# Fitting a minibinder to a Motiliproteus metallo-endopeptidase domain

The target is a lysine-specific metallo-endopeptidase domain-containing protein from Motiliproteus sp. MSK22-1, possibly just one domain of it.

Target sequence: MIRHPLGSVQVFPDRQGGHINNEHMRHESPPPSYEEAVSGSNTEQAPPPYYRTEAHGSYKLHKETEDLVKAHDKLASDDAIRTDFSSVFDKNVTISGAYNYNPKAVIEEAYTQSATCRRLTNHAFSREDNPKISITSEGVFSPSANLAEKTVRLPGDKSWVKNHAYLSTQGMRDMSLERGVIHEVVHALTGLGDPDPDYADDCPGPVSHYTNLILKEMGRNEPFRVSYAIPDR

Starting design: YFSEYSALSILYKRLPKEQFKKLKKYAKKFRKKYGFGDTELGQEFFEWIVEQVQNGYFDDVFEDGNLDDFLDIVREKFGDEVVEVLR

Structure prediction before any mutation:
């Protein structure tokens, strides 16, 4: 059992700890967070820097998804951190195209911070005869994965997130770069697909389920994605 | 891999509510005919939609609510069979 996470403190400015005066937060009185508000980055308006989602929420898994996840979890059980992960990554993944962000760095942070990500990655990279995963940005406008080719398609310009949303336990939310990247990479790591159209509007598939777990384990406050529905409003 | 849902999430953020509702109806018909974006045609169709919207090529069509013009553009790109599925 390996417990030495590399870069375990590397998270975005919002740390995992709730060390912010919890007594003040209980009353929801206006904590004066002018520095947090100034440091906030907004496309339409600043969300409060001190906001907290008390829960990521919960969702039900369709039986098919539950069975797929249970079966894969039996195979992917090793969550040890590999100190040579950067070189192991390069042996198993080819990144091509131009990017104004670093897909490898996104995946390395997930690997370091998430036991789930480590299990999926260690299992996928231990298979000697697997073709390399190909990550490309050429001609790509939305994230996707092709399971047969083990190709992950990611837009090279991170601004793609400004045009994407997902249905969460708290309603529609803006997509994040990490969620989009991790989702497609999990497709390639696991070979698992998206949910059957018959229930995709009601339940997440196995890849969205794993992505929810990974982001939670990374200490992100994003509420869980609950399905692939995009409501009318 | 859900290019349909990527397209719908972009359209949700870019379109007026009534236009989005109409376009969701087209996407639902496409799903029934061609599958849930797992096919090459479904992937091509929805990726093309995303590209057109992000490049602004449909802005006038969507603002005016003239979905017949949208279907004419679809016909030029994908042919009559796809348009008949969408109607």

This 87-residue minibinder lays helix 1 across the target's N163, H164 and A165. Helix 2 meets the target's C-terminal loop, I230 to R233, while helix 3 rests on its F141. Binder positions run up to 87, and the target contacts discussed all lie above 140.

All structures and effects here come from computation, with no experiment behind them. Each trial mutates the incumbent, the best design so far, and is compared with it.

## The binder's N-terminal tip

What does F2K do in the binder's opening loop?

Prediction: The modelled interaction holds about level. F2 has no steady target contact, and lysine only grazes the target's D194 as the pose shifts. The opposite charges form no salt bridge, and the incumbent stays.

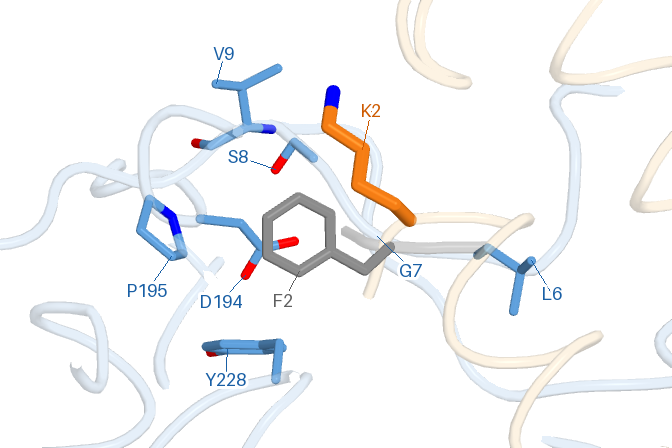
F2K near the target's D194, P195 and Y228, with the old side chain gray, the new one orange and target residues blue. Only one of the repeated predictions is pictured each time, with dashes for its possible hydrogen bonds; the text counts only contacts that most of the models share.

What about F2N at the same spot?

Prediction: The modelled interaction gets stronger, and F2N is carried forward. The contacts do not explain why: asparagine also just brushes D194, and the binder's D38 now sits near that same acid, normally an unfavorable pairing.

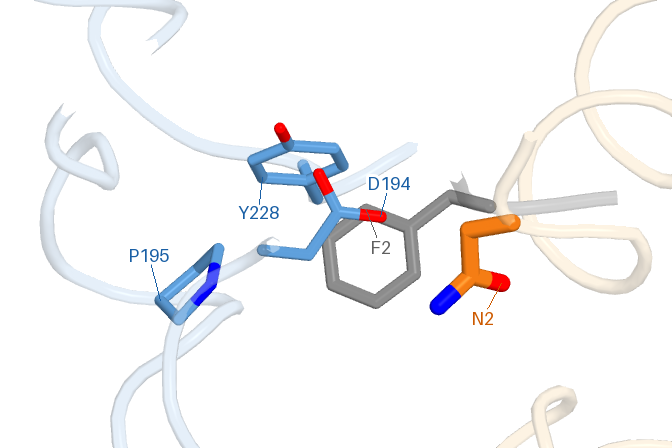
F2N beside the target's D194, P195 and Y228.

## Helices 1 and 2

How do I10S and Y12R fare together in helix 1?

Prediction: The pair makes the modelled interaction weaker. I10 packs against the target's N163 and H164, whereas serine hardly reaches N163. Arginine keeps Y12's packing on I230 and R233 and hydrogen-bonds to the P231 backbone, but gives up M172. The pose shifts, and lost packing may be the cost, though neither mutation can be singled out.

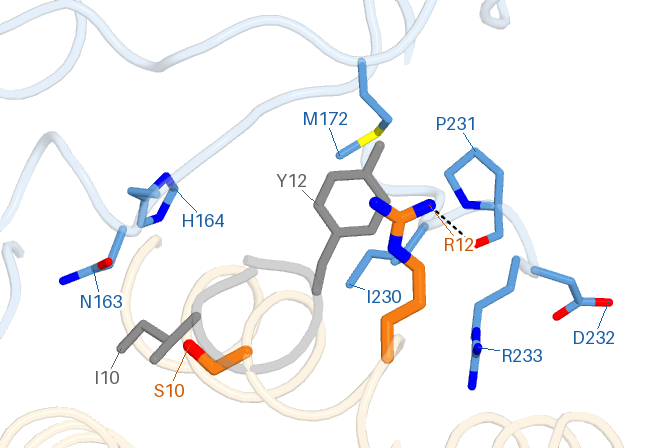
Y12R and I10S with the target's N163, H164, M172 and I230 to R233.

What happens with K24M in helix 2?

Prediction: The modelled interaction becomes much weaker. K24 hydrogen-bonds to the target's I230 backbone and forms a salt bridge with D232. Methionine has similar reach but no charged amine, and makes only glancing contact with both. That amine probably secures helix 2 to the loop.

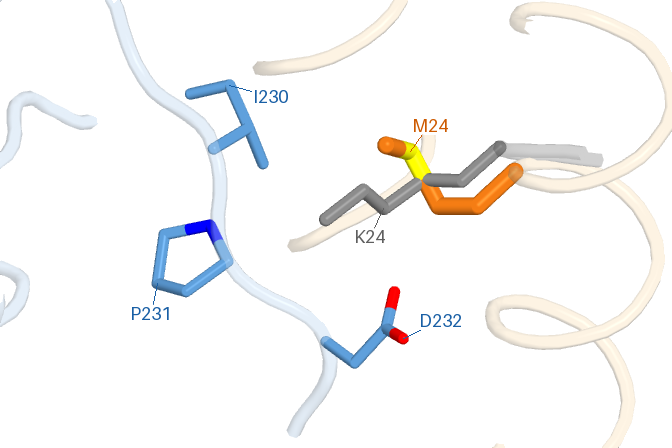
K24M facing the target's I230, P231 and D232.

## The tip and helix 3

What comes of pairing Y1N at the tip with E51F in helix 3?

Prediction: A stronger modelled interaction results, and both mutations join the incumbent. Y1 only skims the target. N1 hydrogen-bonds to the target's H183, H187 and D194 through its backbone and to E184 and R225 through its side chain, while the binder's N2 gains a backbone bond to D194. F51 packs on the target's F141, as E51 does. A small amide seems suited to the polar site, and a ring to F141, but their contributions cannot be separated.

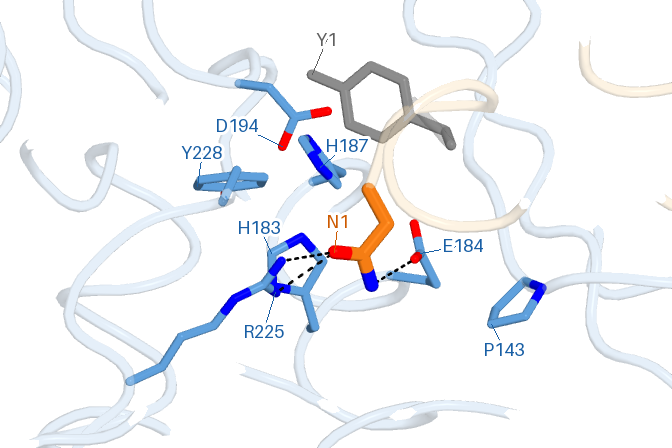
Y1N among the target's H183, E184, H187, D194 and R225.

## Around the target's I230

How does helix 1 respond to Y5L?

Prediction: The modelled interaction gets far weaker. Y5 packs on the target's A165, R225 and I230 and hydrogen-bonds to the A165 backbone. Leucine packs only on Y228, the pose moves, and the binder's N1 and N2 lose their bonds to D194. New contacts elsewhere do not compensate, suggesting that a greasy side chain alone is insufficient here.

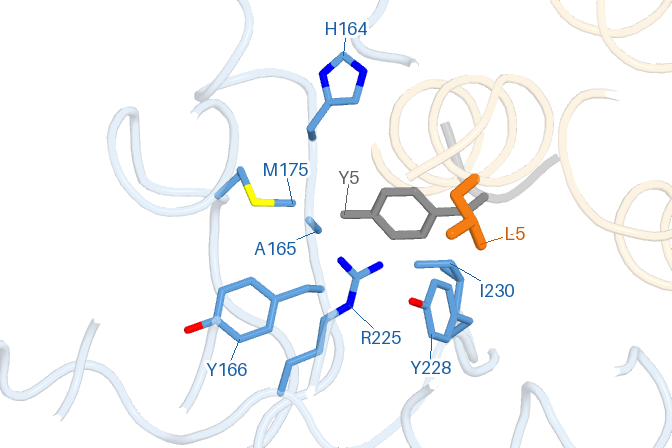
Y5L amid the target's A165, R225, Y228 and I230.

What is the effect of F20Q in helix 2?

Prediction: This leaves a far weaker modelled interaction, and the binder cannot be placed with confidence. F20 packs against the target's I230. Polar glutamine is presumably a poor substitute in that hydrophobic contact, but there are no reliable new contacts to inspect.

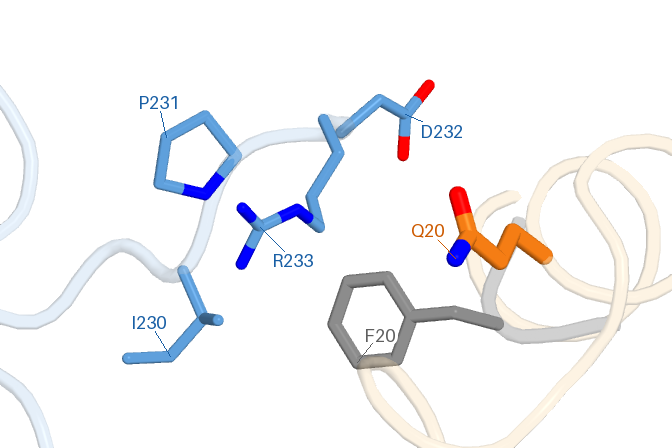
F20Q, laid onto the earlier design's pose, beside the target's I230 to R233.

Where does Y5F leave the design?

Prediction: The modelled interaction is essentially unchanged, so Y5 stays. Phenylalanine lacks the hydroxyl that bonds to the target's A165, but keeps R225 and I230 and adds packing on Y166, M175 and Y228. Set beside leucine, this suggests the ring matters more than the hydroxyl.

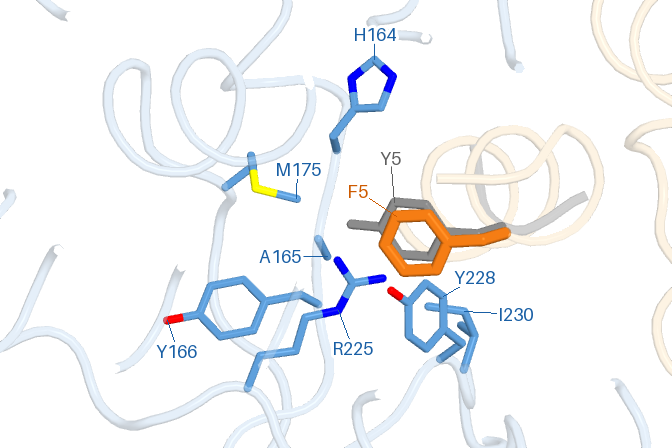
Y5F with the target's A165, Y166, M175, R225, Y228 and I230.

What if helix 2 takes both F20W and K24F?

Prediction: The modelled interaction turns much weaker, with no dependable placement for the binder. Tryptophan may be too bulky for F20's place against the target's I230, and phenylalanine cannot form K24's salt bridge to D232. Either or both could be responsible.

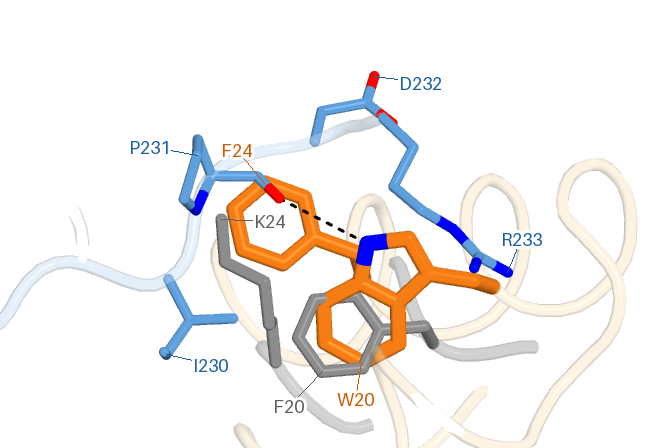
F20W and K24F near the target's I230 to R233.

How about L8N in helix 1 with K24E in helix 2?

Prediction: Together they give a weaker modelled interaction. L8's packing on the target's I230 dwindles to a light touch with asparagine. Glutamate, which would put a negative charge near D232, keeps none of K24's contacts. The pose shifts and the binder's N1 loses bonds to E184 and H187. The contacts do not explain why this pair costs less than K24M alone.

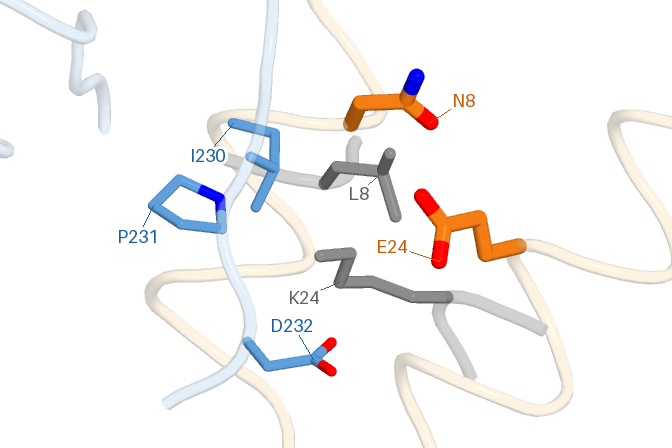
K24E and L8N by the target's I230, P231 and D232.

## The surface near the target's P143 and E184

What does N1L do to the tip?

Prediction: The modelled interaction gets weaker. In a shifted pose, leucine packs on the target's P143, H164 and M175 and makes backbone bonds to P143 and E184. Asparagine's bonds to H183, H187, D194 and R225 are gone, so its polar network appears to be worth more than the new packing.

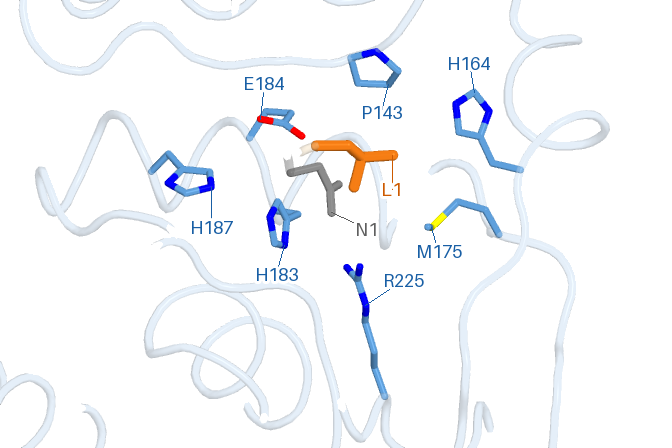
N1L with the target's P143, H164, M175, H183, E184, H187 and R225.

How do K17G in helix 2 and V50I in helix 3 combine?

Prediction: There is little change in the modelled interaction, and neither is kept. Glycine loses K17's packing and hydrogen bond with the target's R233, while isoleucine turns V50's faint contact with S142 into packing. The effects may cancel, or both may be small.

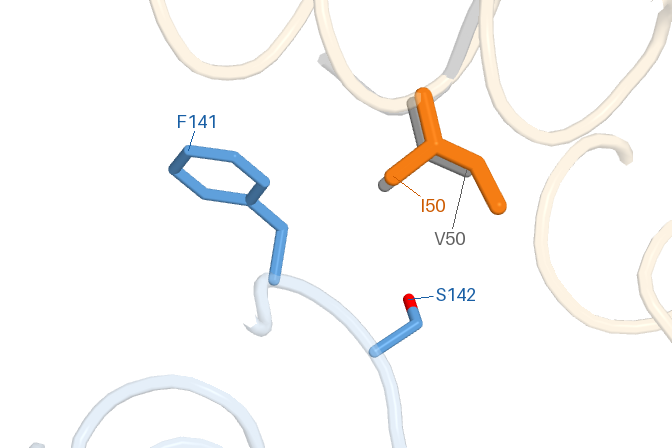
V50I next to the target's F141 and S142.

What follows from S6Y in helix 1?

Prediction: The modelled interaction grows stronger, and Y6 enters the incumbent. Serine scarcely reaches the target's S142, P143 and H164. Tyrosine packs on P143, H164 and E184, bonding to E184 through its hydroxyl and to H164 through its backbone. The pose adjusts, adding a bond from the binder's S9 to H164. A ring with a polar tip plausibly fills space that serine leaves empty.

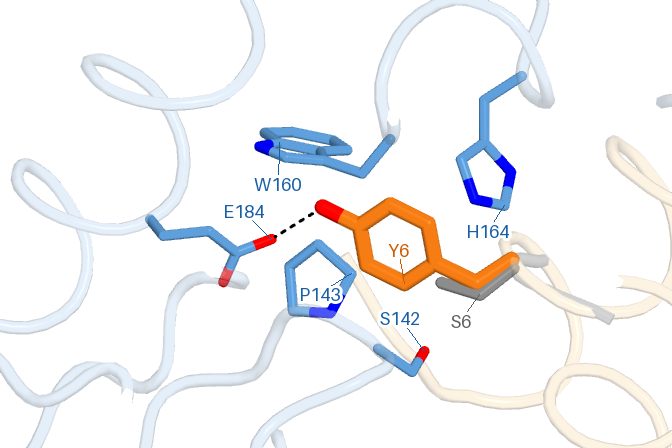
S6Y with the target's S142, P143, W160, H164 and E184.

## Near the target's P197 and R225

What does F36Y do in the binder's loop after helix 2?

Prediction: With the added hydroxyl, the modelled interaction is weaker. F36 packs on the target's P197 and A200, but tyrosine keeps only P197. The pose shifts, costing the tip backbone bonds to E184 and D194. This small nonpolar patch may have little use for a hydroxyl.

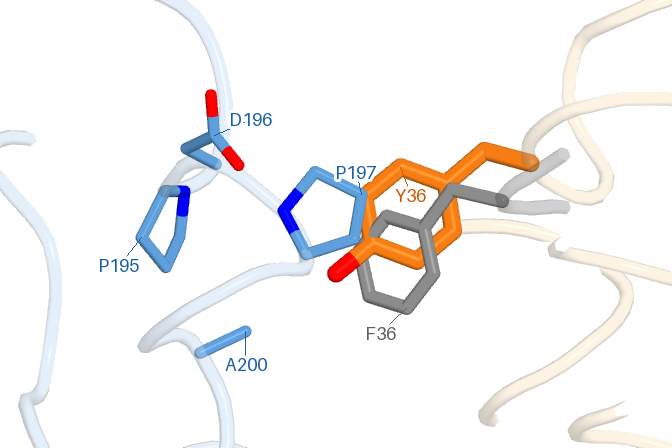
F36Y against the target's P197 and A200.

And what of Y5E in helix 1?

Prediction: The modelled interaction becomes far weaker. Glutamate gains a salt bridge to the target's R225 and contacts with H164 and Y228, but loses tyrosine's packing on A165, M175 and I230. The binder's Y6 also loses both hydrogen bonds. As with leucine, the missing ring is the likely cause.

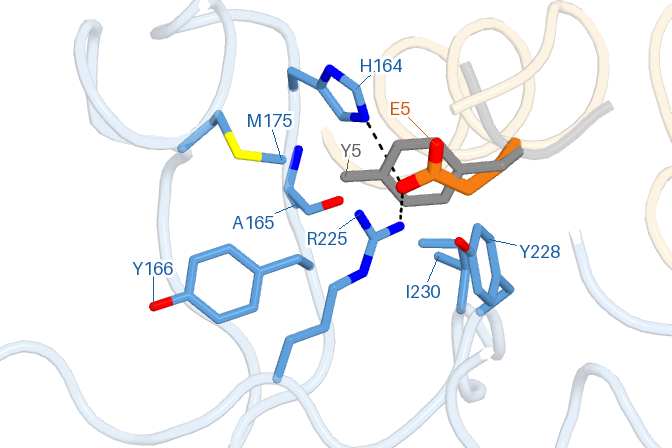
Y5E among the target's H164, A165, M175, R225, Y228 and I230.

## What this target wants

The best design carries Y1N, F2N, S6Y and E51F. Its modelled interaction is far stronger than the starting design's, and its interface is confidently predicted.

Final design: NNSEYYALSILYKRLPKEQFKKLKKYAKKFRKKYGFGDTELGQEFFEWIVFQVQNGYFDDVFEDGNLDDFLDIVREKFGDEVVEVLR

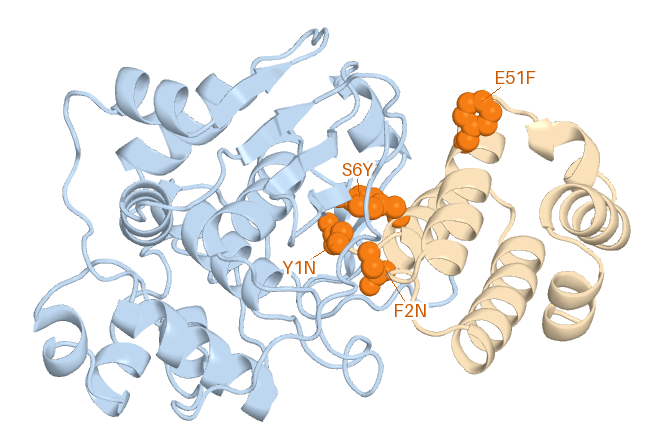
The final complex, with the target pale blue, the binder pale orange and side chains that differ from the start as orange spheres.

The predictions favor asparagines at binder positions 1 and 2, with N1 bonding into the target's polar site around E184. Position 5 wants tyrosine or phenylalanine, and position 6 does well with a tyrosine reaching P143, H164 and E184. Helix 2 relies on F20 against the target's I230 and K24 paired with D232. Phenylalanine suits position 36, while the support for F51, L8, I10 and Y12 comes only from paired mutations.

The changes to avoid, by these predictions, are removing the ring at 5 or 20, losing the positive charge at 24, putting leucine at 1 and adding a hydroxyl at 36.